# Mutations at a nanobody interface with sigma-70 region 2

Target, sigma-70 region 2 from Eubacteriales: MEDILSVPQTYTEYELEEITPIINKWLLTLSKKEQALFILRYWQGESVKSIAKQWNTSSNKLSGKLFRLRNNLKQALEKEGIFL

Starting nanobody: QVQLVESGGGSVQAGGSLRLSCAASGTISLLAAMGWFRQAPGKEREGVAALDLFDGITYYADSVKGRFTVSLDNAKNTVYLQMNSLKPEDTALYYCAAPLWGGRNRLREADYVYWGQGTQVTVSA

Modelled complex:
Amino acid sequence: MEDILSVPQTYTEYELEEITPIINKWLLTLSKKEQALFILRYWQGESVKSIAKQWNTSSNKLSGKLFRLRNNLKQALEKEGIFL
Amino acid sequence: QVQLVESGGGSVQAGGSLRLSCAASGTISLLAAMGWFRQAPGKEREGVAALDLFDGITYYADSVKGRFTVSLDNAKNTVYLQMNSLKPEDTALYYCAAPLWGGRNRLREADYVYWGQGTQVTVSA
Repeated sequence: MEDILSVPQTYTEYELEEITPIINKWLLTLSKKEQALFILRYWQGESVKSIAKQWNTSSNKLSGKLFRLRNNLKQALEKEGIFL
Repeated sequence: QVQLVESGGGSVQAGGSLRLSCAASGTISLLAAMGWFRQAPGKEREGVAALDLFDGITYYADSVKGRFTVSLDNAKNTVYLQMNSLKPEDTALYYCAAPLWGGRNRLREADYVYWGQGTQVTVSA
């Protein structure tokens, strides 16, 4: 899960084409703050430490939120028949 | 919620130029890209041009390369499509669109989740 969400360096173009529309639609279901957290971490490549400093919060709190978001995304992908 | 508003459409004779604008209301910093799509009567919507908002790389359909240029005005949160050497085949309803998270193919409609209402471009012979 973590490696699939990184900016694409390890996946084939076909694998990215399959999941990208699902991720974009799934992101619309999130709150604005959840969207920002996921996009900063998994599209823009910011570290959890950098985001925590930016948002004046703890890294542990953000890591917990990201863990829940990844599990929620995993379920959305599984509904589409994609098991990671 | 992001709203996208296109402007600059109109009628022009073949060989002419138009510049389309797409202004984003809300936070543009969360968008992965901004793209232009078009739909001619009786045809499927197709990708025309896109700008990746993170790395600045531009993408063009083969049919418009060398004639169309996509660019960003950071101060106005506005993406432009400069259309030169227009042909009757460019006649279409032009849409601005944006995805939240990126893939490798920026001209793929399925990745885009925010859409404008479209602006008409008509090119007469």

The site is largely helical. The binder's CDR3 meets both hydrophobic target residues (Leu27, Leu28, Ile39, Trp43) and polar ones (Glu17, Thr20, Asn24), while CDR1 rests against target Ala36 and Ile39. Numbering is sequential along each chain and follows no antibody scheme.

All structures and effects on binding are computed, not measured in a laboratory. Each candidate derives from the baseline, the best design so far.

## Candidate 1

Introducing valine in place of Trp101 and tyrosine in place of Gly102 increases predicted affinity, and both are kept. Val101 retains the backbone hydrogen bond to target Asn24 and the packing against Leu27 and Trp43, but gives up the indole's reach to Leu5, Ile23 and Phe38. Tyr102 only grazes the target. Binder Thr27 gains contact with target Lys32, though the contacts do not clearly explain the improvement.

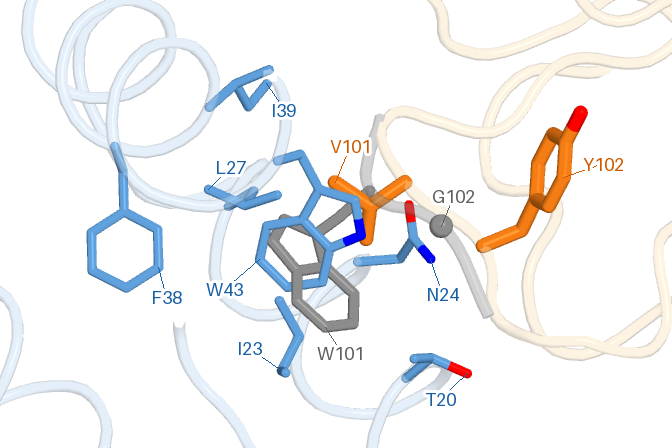
Valine in place of Trp101 and tyrosine in place of Gly102, with old side chains gray, new ones orange and target residues, including Leu27 and Trp43, blue. The close-ups each come from a single predicted structure, whose polar contacts are dashed; the text counts only contacts that most of the models share.

## Candidate 2

When the baseline receives isoleucine in place of Thr27, leucine in place of Asn105 and isoleucine in place of Arg108, predicted binding is greatly weakened. Ile27 still meets target Lys32, but positions 105 and 108 disengage. Isoleucine cannot reproduce the arginine's salt bridge to target Glu17, and a new bridge from binder Arg104 apparently fails to compensate.

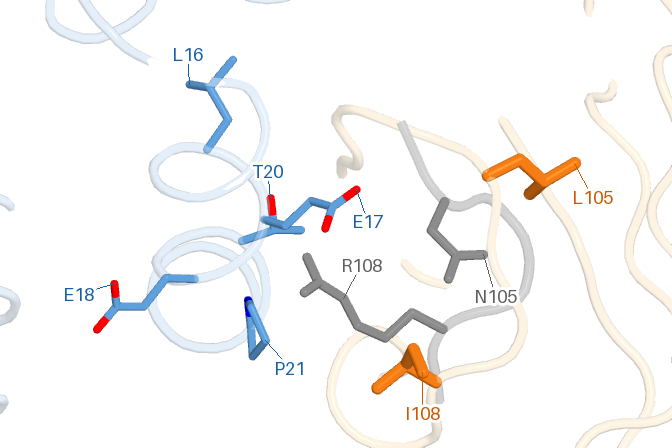
Isoleucine in place of Arg108 and leucine in place of Asn105, near target Glu17 and Pro21.

## Candidate 3

Combining glycine in place of Val101, tryptophan in place of Ala110, tyrosine in place of Asp111 and phenylalanine in place of Tyr114 is likely a large setback. No reliable complex emerges. Glycine lacks a side chain to cover target Leu27 and Trp43, one possible cause among several.

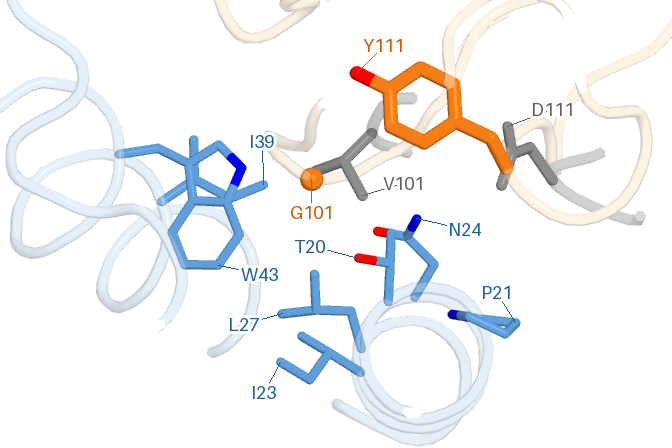
Glycine in place of Val101 and tyrosine in place of Asp111, with target Thr20, Asn24 and Trp43.

## Candidate 4

Introducing arginine in place of Ile57, tryptophan in place of Val101, proline in place of Tyr102 and tyrosine in place of Asp111 leaves predicted affinity about the same, so the baseline stands. Trp101 reaches further across the target, to Ile23, Phe38, Ile39 and Tyr42, and Pro102 meets target Trp43. Tyr111 trades a hydrogen bond to target Thr20 for packing, while Arg57 makes no stable contact. The broader packing brings no net benefit.

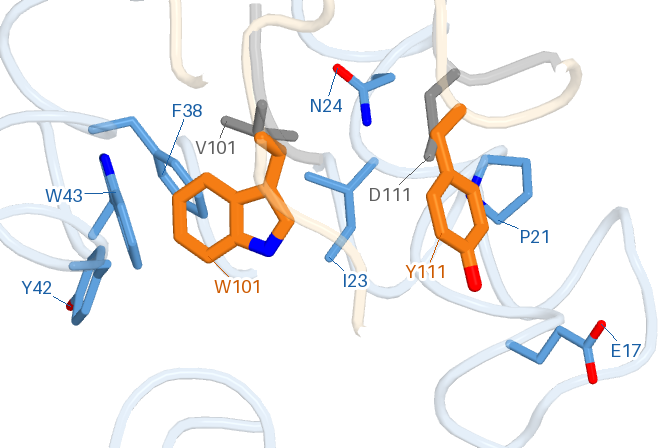
Tryptophan in place of Val101 and tyrosine in place of Asp111, near target Pro21, Phe38 and Trp43.

## Candidate 5

With tyrosine in place of Leu100, isoleucine in place of Val101 and lysine in place of Arg108, modelled binding is much weaker. The binder's placement is too uncertain to assign contacts. Lysine keeps the charge but may not reproduce arginine's hydrogen bonds to target Glu17 and Thr20.

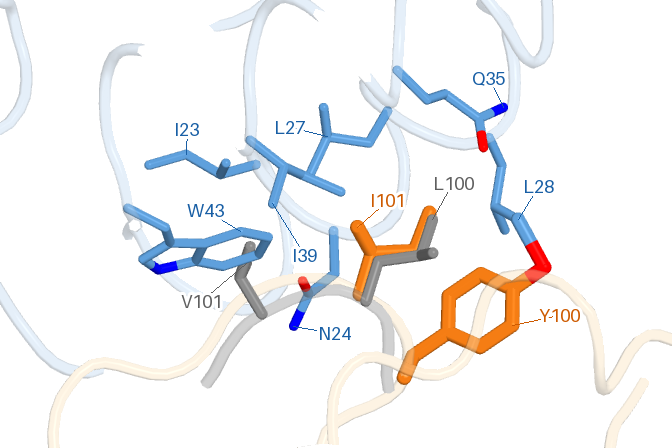
Isoleucine in place of Val101 and tyrosine in place of Leu100, with target Leu27, Ile39 and Trp43.

## Candidate 6

Arginine in place of Thr27, valine in place of Pro99, lysine in place of Arg104 and histidine in place of Tyr114 together are likely a major setback. In the baseline, binder Thr27 lies against target Lys32 and Tyr114 against target Leu28. Charge repulsion and poorer hydrophobic cover are plausible, but there is no dependable structure to confirm either.

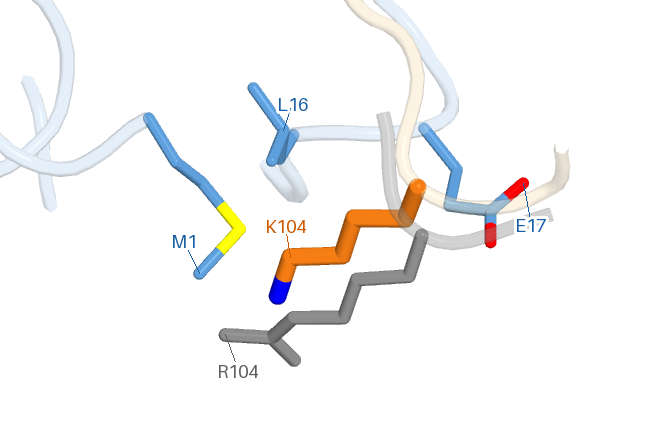
Lysine in place of Arg104, overlaid on the baseline pose near target Leu16 and Glu17.

## Candidate 7

Introducing alanine in place of Pro99 and histidine in place of Asp111 decreases predicted affinity. Position 99 only brushes target Asn24 either way. His111 exchanges a hydrogen bond to target Thr20 for one to Glu17 and lies against Thr20 and Pro21, while binder Arg108 loses its contact with that proline. These exchanges do not obviously account for the decline.

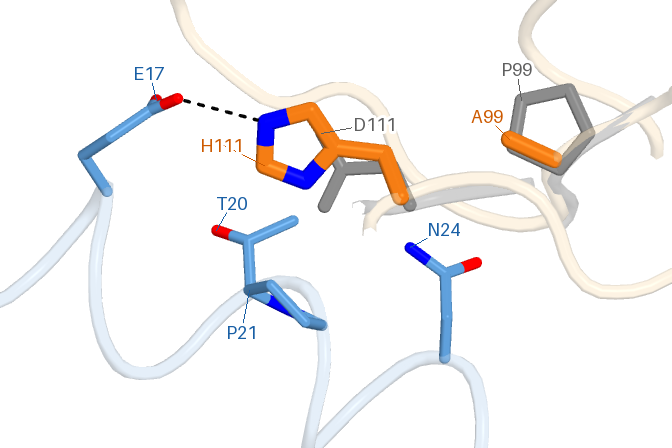
Histidine in place of Asp111 and alanine in place of Pro99, near target Glu17, Thr20 and Asn24.

## Candidate 8

When the baseline takes arginine in place of Leu30, lysine in place of Tyr102, serine in place of Gly103 and methionine in place of Arg104, predicted binding is weakened. CDR1 loses its packing against target Lys32, Gln35 and Ala36, perhaps because arginine is poorly suited beside a lysine. Ser103 gains contact with target Thr20, and Met104 with target Glu13 and Glu17, apparently without offsetting the loss.

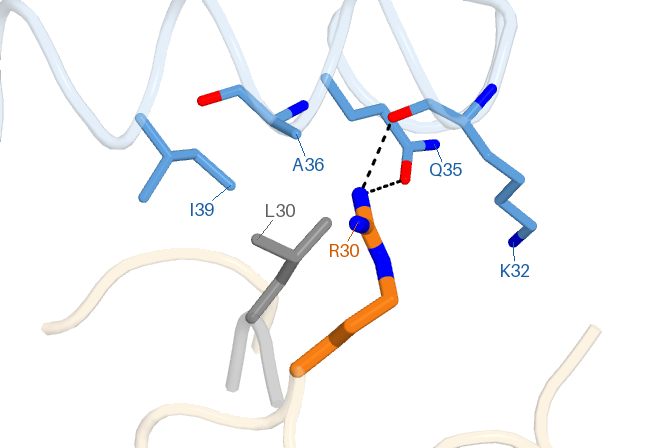
Arginine in place of Leu30, near target Lys32, Gln35 and Ala36.

## Candidate 9

Combining phenylalanine in place of Leu100, proline in place of Tyr102 and histidine in place of Asp111 is likely an improvement, and this becomes the baseline. Phe100 keeps leucine's contacts with target Asn24, Leu27 and Ile39, and its broader ring adds Leu28 and Gln35. His111 again hydrogen bonds to target Glu17, while Pro102 is peripheral. Since His111 also appears in the weaker candidate 7, the phenyl ring is an attractive explanation, though its effect is not isolated.

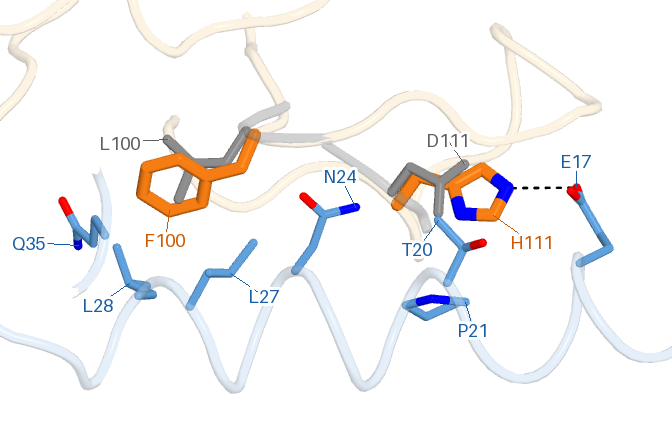
Phenylalanine in place of Leu100 and histidine in place of Asp111, near target Glu17, Leu28 and Gln35.

## Candidate 10

Introducing asparagine in place of Phe100, tryptophan in place of Val101 and aspartate in place of His111 sharply decreases predicted affinity. No trustworthy binding mode results. Trp101 and Asp111 both engage the target in the starting design, so suspicion falls on the small, polar Asn100, a poor match for target Leu27 and Ile39.

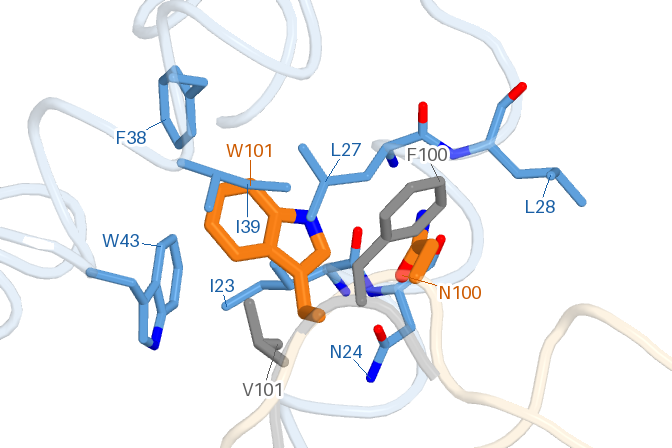
Tryptophan in place of Val101 and asparagine in place of Phe100, overlaid on the baseline pose near target Leu27, Ile39 and Trp43.

## Candidate 11

With glycine in place of Asn105 and leucine in place of His111, computed binding is greatly weakened. Leucine has no polar side-chain atom to offer target Glu17, and binder positions 104 and 105 also lose their backbone hydrogen bonds to it. Stripping partners from this carboxylate probably contributes.

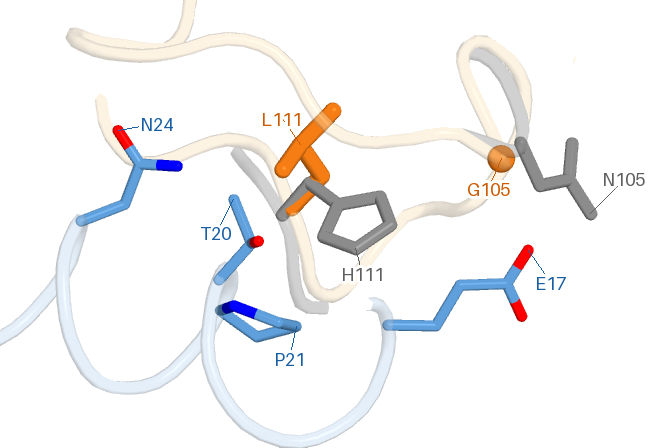
Leucine in place of His111 and glycine in place of Asn105, near target Glu17 and Thr20.

## Candidate 12

Glycine in place of Phe54, arginine in place of Ile57, alanine in place of Pro99 and leucine in place of Val101 together are likely an improvement, and all are carried forward. Valine's packing in the preceding baseline is limited to target Trp43, whereas the longer leucine also reaches Ile23 and Leu27. Binder Pro102 now settles against that tryptophan too. The other mutated positions have little or no contact, which suggests, without proving, that better hydrophobic fit at 101 is responsible.

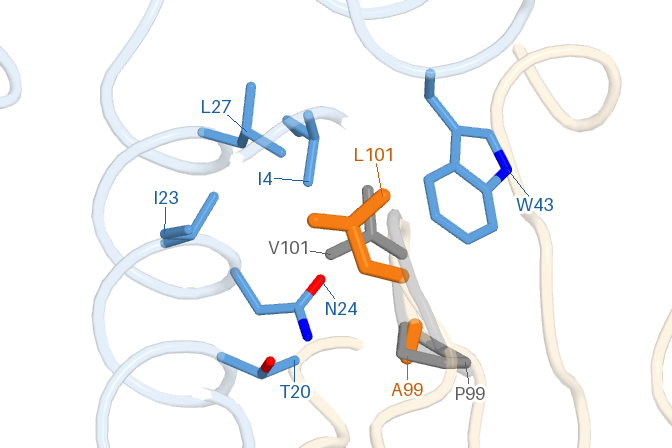
Leucine in place of Val101 and alanine in place of Pro99, near target Ile23, Leu27 and Trp43.

## Candidate 13

Introducing leucine in place of Phe100, tryptophan in place of Leu101 and tyrosine in place of His111 greatly decreases predicted affinity. Leu100 gives up target Leu28, Gln35 and Ile39, and binder positions 105 and 111 lose their hydrogen bonds to target Glu17. Trp101 spreads widely over the hydrophobic surface, but bulk there appears to be no substitute.

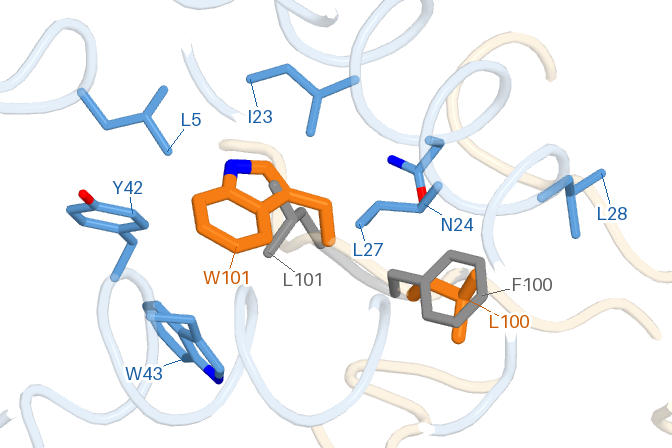
Tryptophan in place of Leu101 and leucine in place of Phe100, near target Leu27, Leu28 and Trp43.

## Candidate 14

When the baseline receives valine in place of Leu30, isoleucine in place of Pro102 and leucine in place of Val113, predicted binding is much weaker. The binder shifts on the target. Phe100 loses its backbone hydrogen bond to target Asn24 and its contact with Leu28, while Val30 leaves target Gln35 and Ala36. All the replacements are nonpolar, so shape seems to matter as well as hydrophobicity.

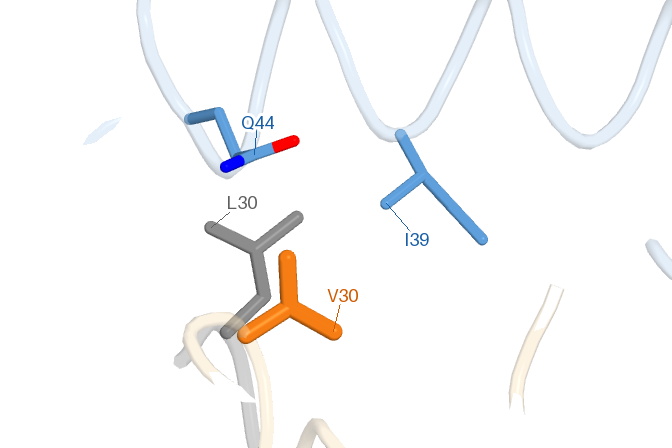
Valine in place of Leu30, with the earlier binder overlaid on the new pose near target Ile39 and Gln44.

## Candidate 15

Combining glycine in place of Ser29, tyrosine in place of Leu30, tyrosine in place of Phe100 and aspartate in place of Gly103 is likely a large setback. Tyr100 adds a hydrogen bond to target Gln35, which position 30 no longer contacts. Target Glu17, however, loses its salt bridge to binder Arg108 and its bonds to the backbone of Arg104 and Asn105. Repulsion from the nearby Asp103 is a plausible cause.

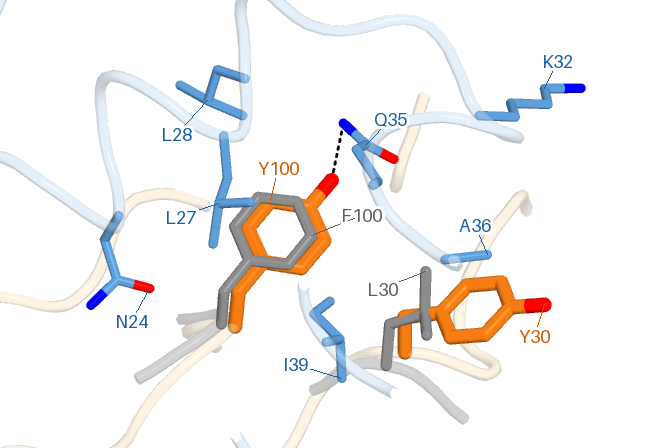
Tyrosine in place of both Phe100 and Leu30, near target Leu28, Gln35 and Ile39.

## Candidate 16

Introducing isoleucine in place of Leu30, methionine in place of Ala99 and proline in place of Val113 sharply lowers expected affinity. Ile30 loses target Gln35, Pro113 trades target Lys25 for Leu28, and Met99 remains marginal. Binder Asn105 also releases target Glu17. These modest changes only partly explain so large a drop.

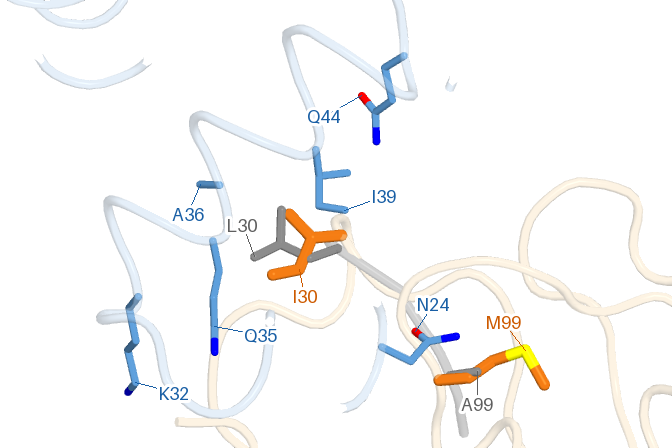
Isoleucine in place of Leu30 and methionine in place of Ala99, near target Asn24, Gln35 and Ala36.

## Candidate 17

With phenylalanine in place of both Leu30 and Gly54, proline in place of Gly103 and tyrosine in place of His111, modelled binding is greatly weakened. Phe30 exchanges target Gln35 for Leu40, and Phe54 reaches target Gln44. Tyr111 maintains hydrogen bonding to target Glu17, but binder Asn105 does not, perhaps because proline restricts the loop.

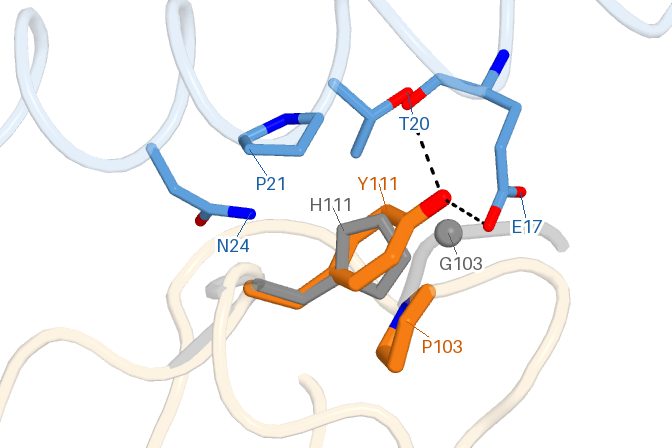
Tyrosine in place of His111 and proline in place of Gly103, near target Glu17, Thr20 and Pro21.

## Candidate 18

Aspartate in place of Phe100 with glutamate in place of Val113 is likely a severe setback. The complex cannot be modelled reliably. A carboxylate at 100 would face target Leu27, Leu28 and Ile39, where burying a charge is presumably costly.

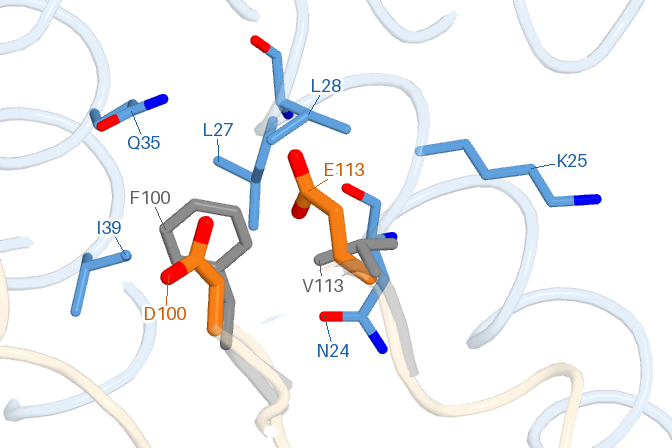
Aspartate in place of Phe100 and glutamate in place of Val113, overlaid on the baseline pose near target Lys25, Leu27 and Leu28.

## Final design

The best design overall is candidate 12: QVQLVESGGGSVQAGGSLRLSCAASGTISLLAAMGWFRQAPGKEREGVAALDLGDGRTYYADSVKGRFTVSLDNAKNTVYLQMNSLKPEDTALYYCAAAFLPGRNRLREAHYVYWGQGTQVTVSA

It differs from the start by Gly54, Arg57, Ala99, Phe100, Leu101, Pro102 and His111. Its predicted binding is far better, and its interface is modelled with confidence.

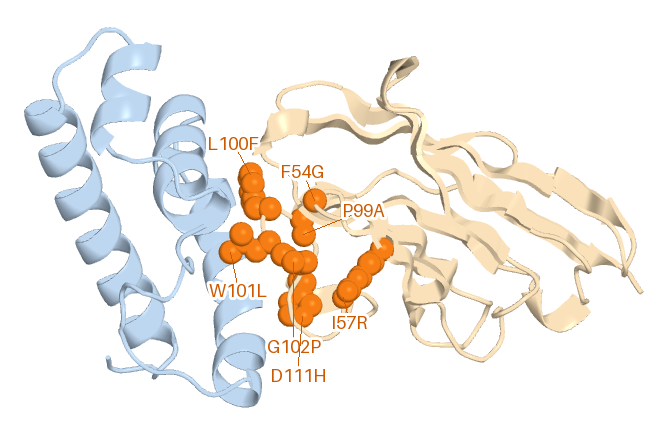
The final complex, with the target pale blue, the binder pale orange and side chains that differ from the start as orange spheres.

## What the predictions favor

Because mutations always come in groups, preferences at single positions are inferences. On the target's hydrophobic surface, the predictions favor phenylalanine at binder position 100, a medium aliphatic side chain such as leucine at 101, and proline at 102 beside target Trp43. The binder backbone at 100, 101 and 111 hydrogen bonds to target Asn24, and binder Leu30 and Val113 supply flanking packing.

Around target Glu17, the predictions favor positive charge and hydrogen bond donors: Arg108, His111 and the backbone of Arg104 and Asn105. Every candidate seen to lose the Asn105 bond fares far worse.

The changes to avoid in the binder are small polar or acidic residues at 100, aliphatic residues at 108 or 111, and replacement of Leu30, Gly103 or Val113. Tryptophan at 101 enlarges the contact surface, but no candidate that restores it improves predicted binding.